# Reshaping a minibinder against an IAP repeat protein

The starting design was a 73-residue minibinder with three helices. Its target was baculoviral IAP repeat-containing protein 2 from Oxyuridae, possibly represented here by a single domain.

Target sequence: MDEKNHEYERLKGLFDSFMPYMFVNGRLKTFNKKWPYESENLTPQKMAEAGFIYSPDPLDNGCVKCAFCLKELNSWEDEDDPIKEHRRYKDRCYFARLNKPEDQYTLRDVLLLAVNTRAALLVRWLTICGH

Starting design: GLSPEEKEDISSEKEELNSFIKILKAVGVDPSAPFIKESVKELLSKFAKYNKNPKVTDEEIEEYADKVASFMQ

Structure prediction before any mutation:
Amino acid sequence: MDEKNHEYERLKGLFDSFMPYMFVNGRLKTFNKKWPYESENLTPQKMAEAGFIYSPDPLDNGCVKCAFCLKELNSWEDEDDPIKEHRRYKDRCYFARLNKPEDQYTLRDVLLLAVNTRAALLVRWLTICGH
Amino acid sequence: GLSPEEKEDISSEKEELNSFIKILKAVGVDPSAPFIKESVKELLSKFAKYNKNPKVTDEEIEEYADKVASFMQ
């Protein structure tokens, strides 16, 4: 396998790690019965629509994480709006900056969302050592 | 006019593609590599199939992937 195949596999890995959580339904599937909130504002559906996946901590069953920027949010209040809370980080999260239904994404939106996701940040972090 | 929240969405494509170049370099991928177009096409094709959005055609995907690859040089 030559060096160009290694570069291809890295880019493919970047894009493939993005796909399971790109859409609301994929993010929704991460939630389960341990989700502790009953407010109509804080349903798993609302969290998934806001870009979150379920990320429980042993000490906190109410923790979520953005699938794209990896920001963790917890300590939700019944009146919170998950989308509005996420948009506080629009400087650091392309999903929060887009703020539109996934059926309205353009091809540019999809590409940029994929390249700005945690998978890209994680791969970048892992290559800091130069290998 | 002023569109405060999404004014960056207007004609900022060039800066956003520069962000793609930065990310490619960060993961050790030459932005001018010949496989970039096909990789972008693969991503966009998966999106089109998954999202059931009838507005996106194979021709639009091809054109956009070409545009991206050409920008990369």

Every structure and every effect of a sequence change was inferred by computation, and none was measured.

The binder's first helix lay along target residues R108, L112 and V115. Its second helix covered a hydrophobic patch that included the target's F15, F18, M19, M22 and F23, and its third rested against the target's L107, R108 and L111. Each design below was made from, and compared with, the parent sequence, meaning the best one found up to that point.

## Design 1: position 60

E to R at position 60 reversed a charge on helix 3, where the glutamate had only grazed the target's L107. The predicted call was a large loss of binding, and the parent sequence was kept. No reliable placement emerged for the variant, and so faint an original contact did not explain why.

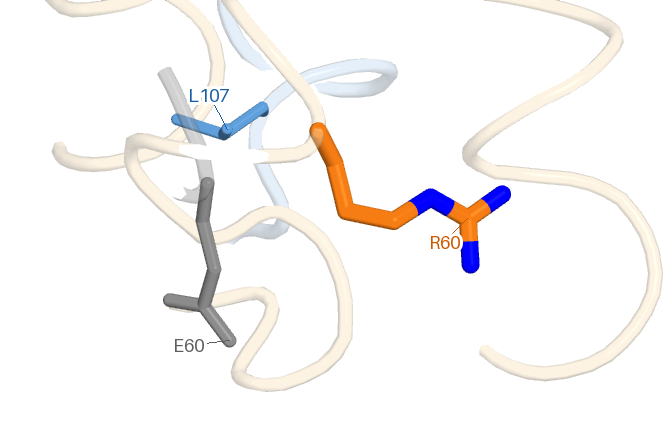
E to R at position 60 near target L107, overlaid on the parent's pose, with the old side chain gray, the new one orange and target residues blue. The close-ups each come from a single predicted structure, whose polar contacts are dashed; the text follows the consensus of the predictions, so the two can differ.

## Design 2: positions 5 and 60

E to R at position 5 was paired with E to S at position 60. Binder E5 had no lasting target contact, and E60 brushed the target's L107. The prediction was sharply reduced binding, so neither was kept. The binder moved, although R5 remained out of contact and S60 still brushed L107. Both designs so far had removed negative charge, which may have mattered, but the contacts offered no explanation.

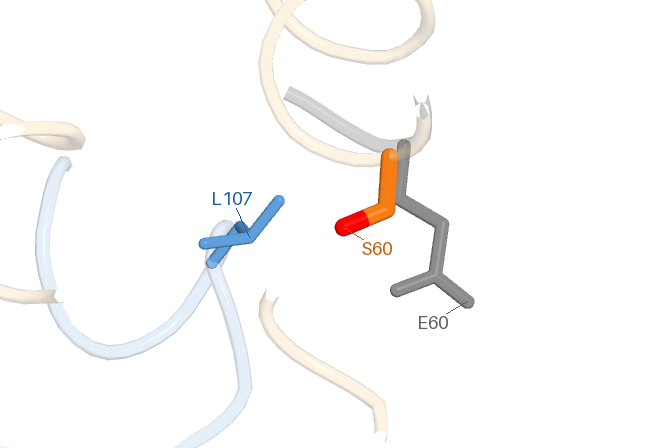
E to S at position 60, beside target L107.

## Design 3: position 20

F to L at position 20 replaced a helix 1 ring that rested against the target's F15 and V115. This substitution was predicted to weaken the interaction and was dropped. Leucine kept V115 but lost F15, while binder F47 picked up the target's L107. The smaller side chain probably could not span the hydrophobic surface as phenylalanine had.

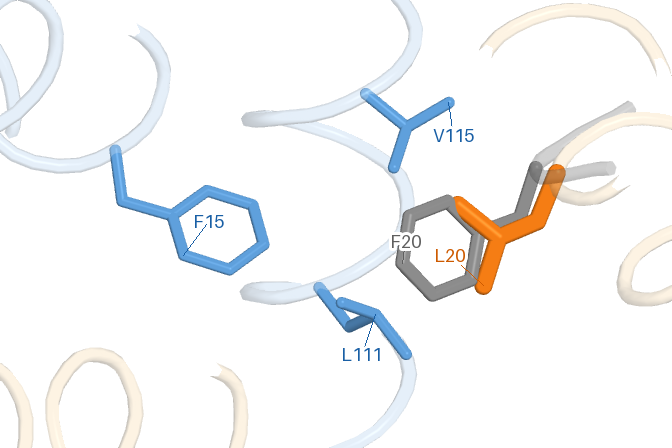
F to L at position 20, with target F15, L111 and V115.

## Design 4: position 9

D to E at position 9 lengthened an acidic side chain on helix 1. The aspartate had formed a salt bridge and a backbone hydrogen bond with the target's R108. The variant's predicted affinity increased, and it became the parent sequence.

Glutamate kept the hydrogen bond and lay against R108 without the salt bridge. Binder V27, L43 and F47 gained contacts with the target's L126, M22 and L107 respectively, while binder I61 lost L107. The benefit may have come from these wider adjustments in fit.

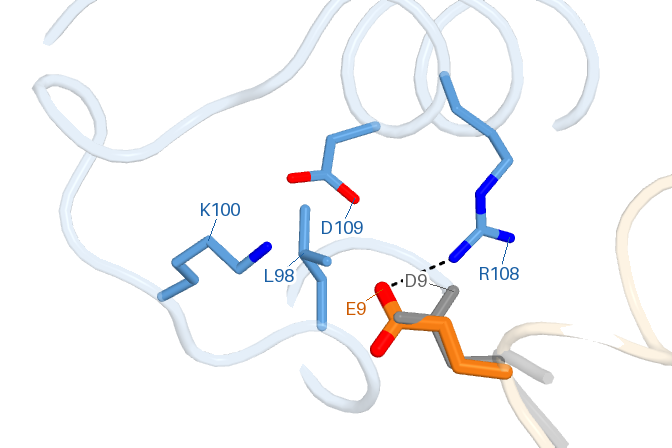
D to E at position 9, with target L98, K100, R108 and D109.

## Design 5: positions 16 and 50

E to N at position 16 came with Y to S at position 50. In the parent sequence, E16 touched the target's Y94 and L112, formed a salt bridge with R97 and hydrogen-bonded to N116. Binder Y50 leaned on the target's F23.

The computed verdict was a large loss, and the pair was discarded. The variant could not be positioned with confidence. Losing either the charge or the aromatic ring could have been responsible.

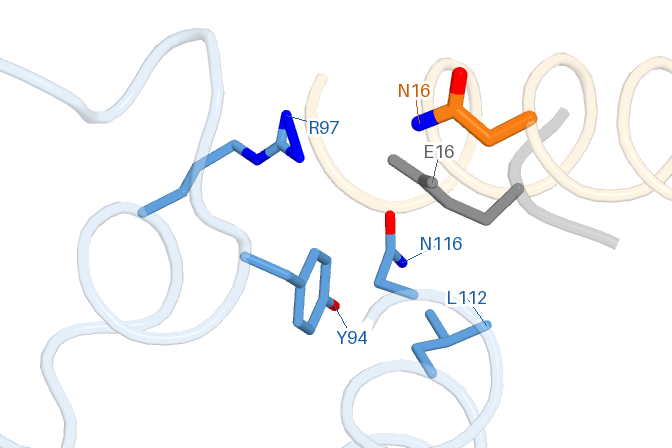
E to N at position 16, overlaid on the parent's pose, with target Y94, R97, L112 and N116.

## Design 6: position 67

K to R at position 67 altered a helix 3 residue with no persistent target contact. The prediction was reduced binding, so lysine stayed. Arginine made no lasting contact either, yet the binder shifted. Its V27 and G28 gained backbone hydrogen bonds to the target's R10, while its E16 lost the bonds to R97 and N116. That trade may have been unfavorable, though how the substitution caused it was unclear.

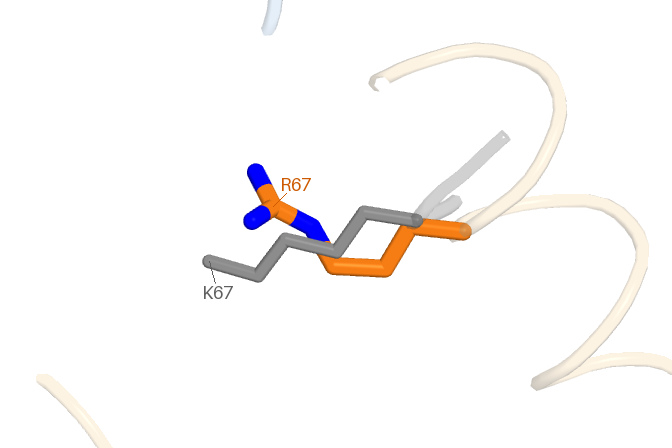
K to R at position 67, with no target residue near enough to draw.

## Design 7: positions 19 and 27

S to K at position 19 and V to E at position 27 both lay on helix 1. The serine had no regular partner, and the valine touched the target's L126. Together they were predicted to strengthen the interaction, and both entered the parent sequence.

The binder settled differently. Its K19 met the target's V115 and hydrogen-bonded to N116, while its E27 formed a salt bridge with R118 and a backbone hydrogen bond to R10. Binder I23 also reached R118, though E16 lost its salt bridge with R97. The new polar pairings plausibly anchored the helix, but neither substitution could be credited alone.

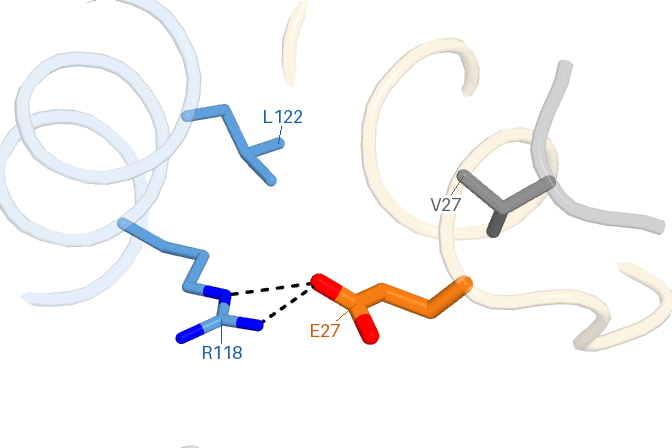
V to E at position 27, with the old binder overlaid on the new pose, near target R118 and L122.

## Design 8: position 23

I to Y at position 23 enlarged a side chain nestled against the target's V115, R118 and A119. Predicted affinity fell steeply, and isoleucine was retained. Tyrosine only skimmed V115 and A119, and binder K19 lost both V115 and N116. The ring was probably too bulky to let this part of the helix sit close.

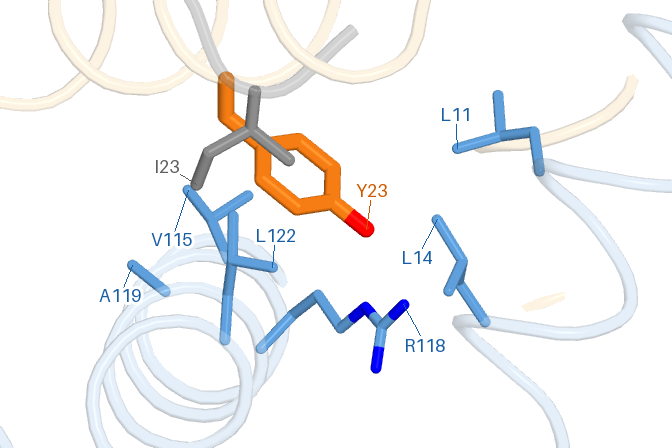
I to Y at position 23, with target L11, L14, V115, R118, A119 and L122.

## Design 9: positions 16 and 27

E to Q at position 16 was combined with E to K at position 27. Binder E16 had contacted the target's L112 and N116, while E27 had bonded to R118 and R10. The binding call was a large predicted loss, leaving the parent sequence unchanged. No dependable complex was obtained. Lysine could have been repelled by R118, but neutralizing position 16 might have contributed too.

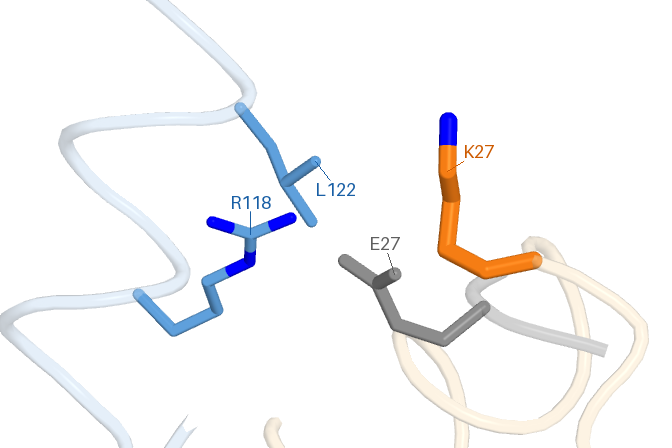
E to K at position 27, overlaid on the parent's pose, with target R118 and L122.

## Design 10: positions 24 and 61

L to F at position 24 accompanied I to L at position 61. The old residues had touched the target's L11 and L107 respectively. Modelled binding was greatly reduced, and both substitutions were dropped. The binder's placement became uncertain. Both side chains remained hydrophobic, so their size or branching may have been at fault, at either position.

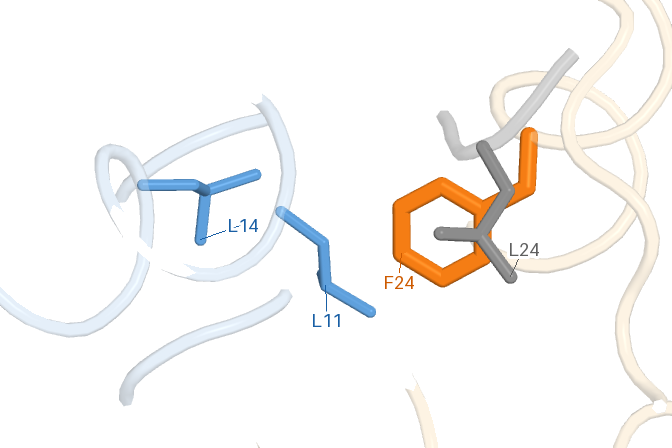
L to F at position 24, overlaid on the parent's pose, with target L11 and L14.

## Design 11: position 13

E to N at position 13 replaced a glutamate that lay along the target's R108 and formed a salt bridge with it. This was predicted to weaken the interaction severely, so glutamate stayed. The variant had no trustworthy pose. Asparagine is shorter and uncharged, which suggested that the ionic pairing with R108 helped hold helix 1 in place.

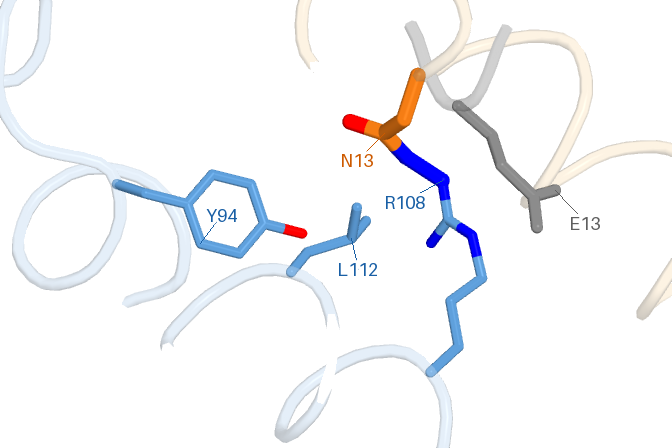
E to N at position 13, with target Y94, R108 and L112.

## Design 12: positions 26 and 27

A to S at position 26 came with E to T at position 27. The alanine had grazed the target's L122, and the glutamate had bonded to R118 and R10. The variant's predicted affinity decreased greatly, and it was set aside.

Both new residues met the target's L126, serine only faintly. The bonds at position 27 disappeared, as did binder K19's contacts and I23's contact with R118. Binder L17 gained the target's L111 and V115, apparently too little to compensate. The lost salt bridge was a plausible cause, though not an isolated one.

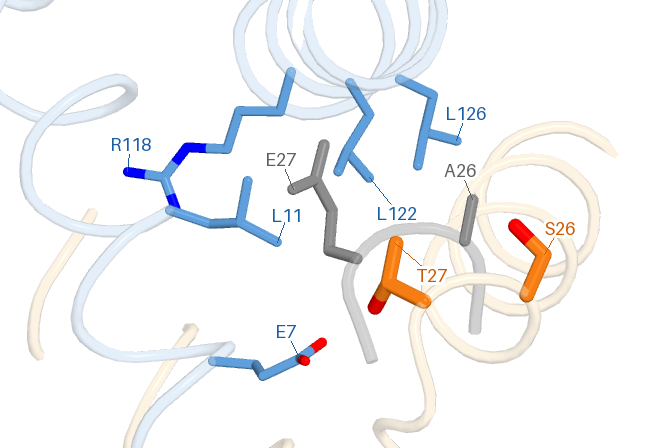
A to S at position 26 and E to T at position 27, with target E7, L11, R118, L122 and L126.

## Design 13: positions 20 and 26

F to N at position 20 was joined by A to V at position 26. Binder F20 had rested on the target's F15 and V115, while A26 just reached L122. The predicted call was a heavy loss, and the parent sequence stood. No convincing placement was found. A small polar amide seemed ill suited to the nonpolar site at position 20, although valine may have shared the blame.

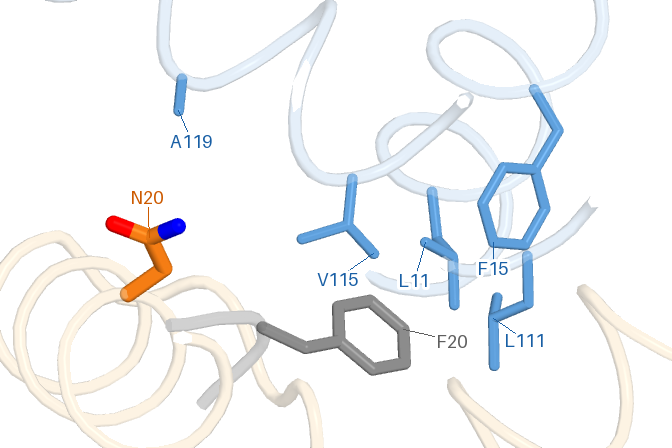
F to N at position 20, overlaid on the parent's pose, with target L11, F15, L111, V115 and A119.

## Design 14: positions 12 and 46

S to D at position 12 was paired with K to Y at position 46. The serine had lightly touched the target's R108. The lysine, on helix 2, had contacted the target's M19 and formed a salt bridge with D16, but also sat near the positively charged K12. The prediction was enhanced binding, and this design became the parent sequence.

Binder D12 formed a salt bridge with the target's R97, and Y46 spread across M19, M22 and F23. Binder S39 and L43 gained the target's L14 and A114 respectively, while a few helix 1 contacts lapsed, including E27's bond to R10. The new charge pair, broader hydrophobic coverage and relief of repulsion could each have helped.

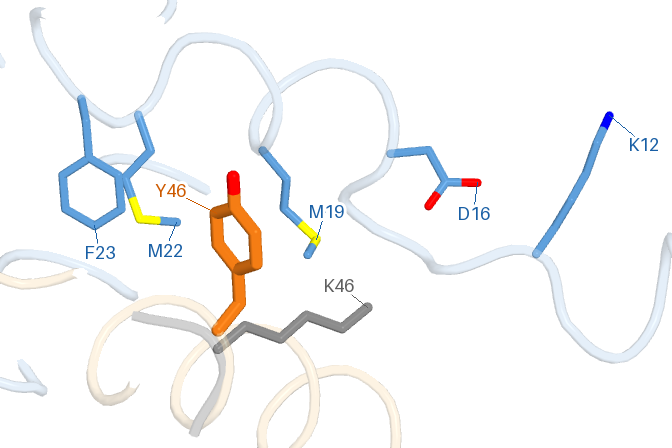
K to Y at position 46, with target K12, D16, M19, M22 and F23.

## Design 15: position 44

L to V at position 44 shortened a helix 2 side chain that pressed against the target's L107 and V110. It was expected to weaken the interaction greatly and was not kept. The complex could not be modelled reliably. Valine has less reach and favors helices less than leucine, so it may have left a gap or unsettled the helix.

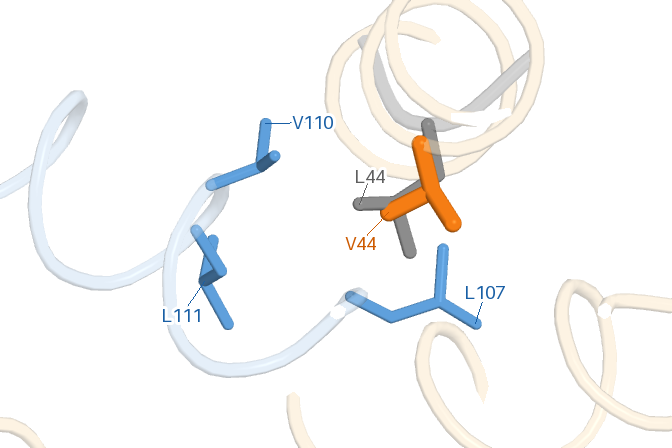
L to V at position 44, overlaid on the parent's pose, with target L107, V110 and L111.

## Design 16: positions 16 and 40

E to R at position 16 was combined with V to P at position 40. Binder E16 had touched the target's L112 and hydrogen-bonded to N116, and V40 had touched L111. Predicted affinity dropped sharply, and both were discarded. The binder found no credible position. Arginine put positive charge near the target's R97, while proline could have disrupted helix 2, and this design could not separate the two effects.

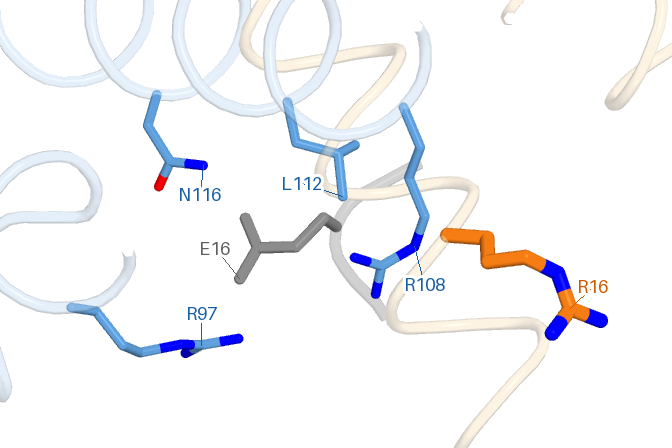
E to R at position 16, overlaid on the parent's pose, with target R97, R108, L112 and N116.

## Design 17: positions 13 and 20

E to D at position 13 came with F to Y at position 20. The glutamate had contacted the target's L112 and R108, forming a salt bridge with the latter. The phenylalanine had touched the target's L14, F15 and V115. The computed call was a loss, so the parent sequence remained.

Aspartate preserved the glutamate's contacts, whereas tyrosine lost L14. Binder Y46 also lost the target's F23, although E6 gained hydrogen bonds to T106 and the backbone of L107. Thinner hydrophobic contact may have outweighed those bonds, but neither substitution was tested alone.

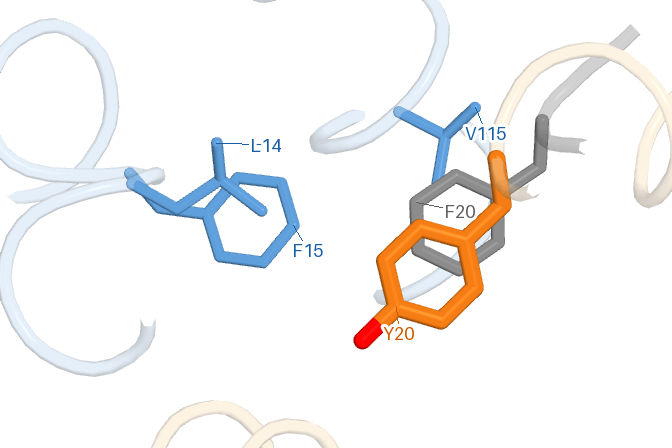
F to Y at position 20, with target L14, F15 and V115.

## Design 18: position 16

E to R at position 16 was made by itself, replacing the glutamate that met the target's L112 and N116. The prediction was greatly reduced binding, and glutamate was kept. Again no reliable pose emerged, so the proline of design 16 was not needed for such a loss. With the target's R97 and R108 nearby, the site probably favored negative charge, which also fitted the designs carrying asparagine or glutamine here.

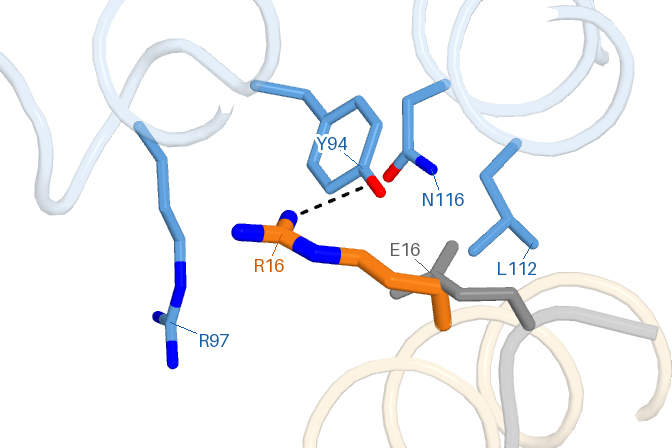
E to R at position 16, with target Y94, R97, L112 and N116.

## Design 19: positions 16 and 24

E to R at position 16 was paired with L to M at position 24. Binder E16 had contacted the target's L112 and N116, and L24 had rested on L14. The pair was predicted to weaken the interaction severely and was dropped. The placement was again uncertain. Arginine alone had produced a large predicted loss, so this showed only that methionine did not rescue it.

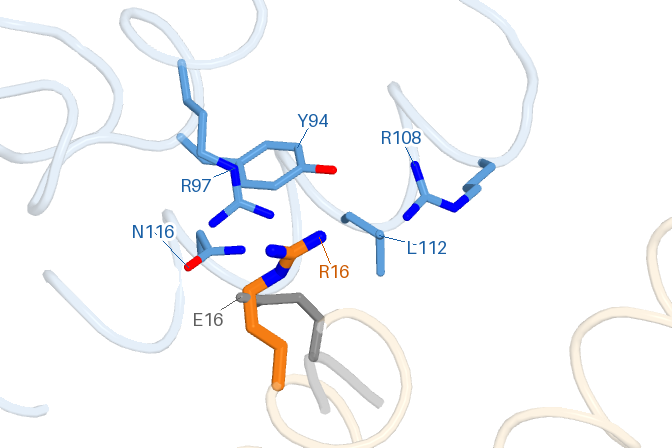
E to R at position 16, overlaid on the parent's pose, with target Y94, R97, R108, L112 and N116.

## The resulting binder

Design 14 was the best overall, with a confidently modelled interface and far better predicted binding than the start. It carried D to E at position 9, S to D at position 12, S to K at position 19, V to E at position 27 and K to Y at position 46.

Final design: GLSPEEKEEISDEKEELNKFIKILKAEGVDPSAPFIKESVKELLSYFAKYNKNPKVTDEEIEEYADKVASFMQ

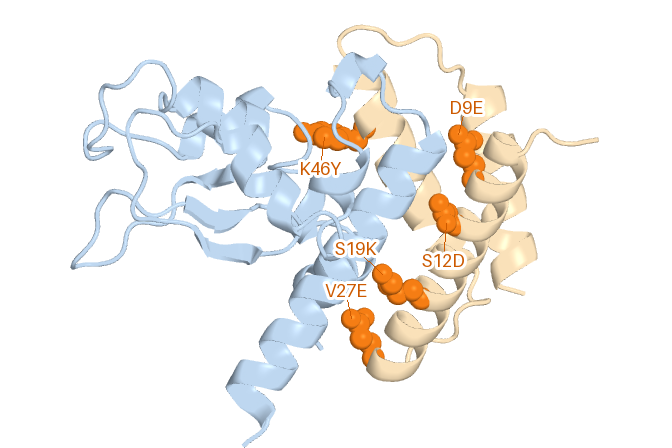
The whole final complex, with the target pale blue, the binder pale orange and side chains that differ from the start as orange spheres.

## What the predictions favored

The predictions favored an acidic helix 1 facing the target's arginines. Binder E9 and E13 engaged R108, D12 paired with R97, and E27 paired with R118. Binder E16 and K19 both hydrogen-bonded to the target's N116. Between these polar anchors, the preferred residues were phenylalanine at position 20, against the target's L14, F15 and V115, and a compact isoleucine at position 23.

Helix 2 supplied broad hydrophobic coverage. Binder V40, L43 and L44 together covered the target's L107, V110 and L111, while aromatic Y46, F47 and Y50 covered its M19, M22 and F23. Binder V56, I61, Y64 and V68 completed the surface around L107 and L111. Several of these positions were never varied, so their importance rested on modelled contacts alone.

The predictions argued against removing the negative charge at binder positions 13, 16 or 27, shrinking positions 20 or 44, and placing a bulky ring at position 23, though the evidence for position 27 came only from paired substitutions. They also favored retaining E60 and K67, a reminder that residues with little or no target contact could not be assumed free to change.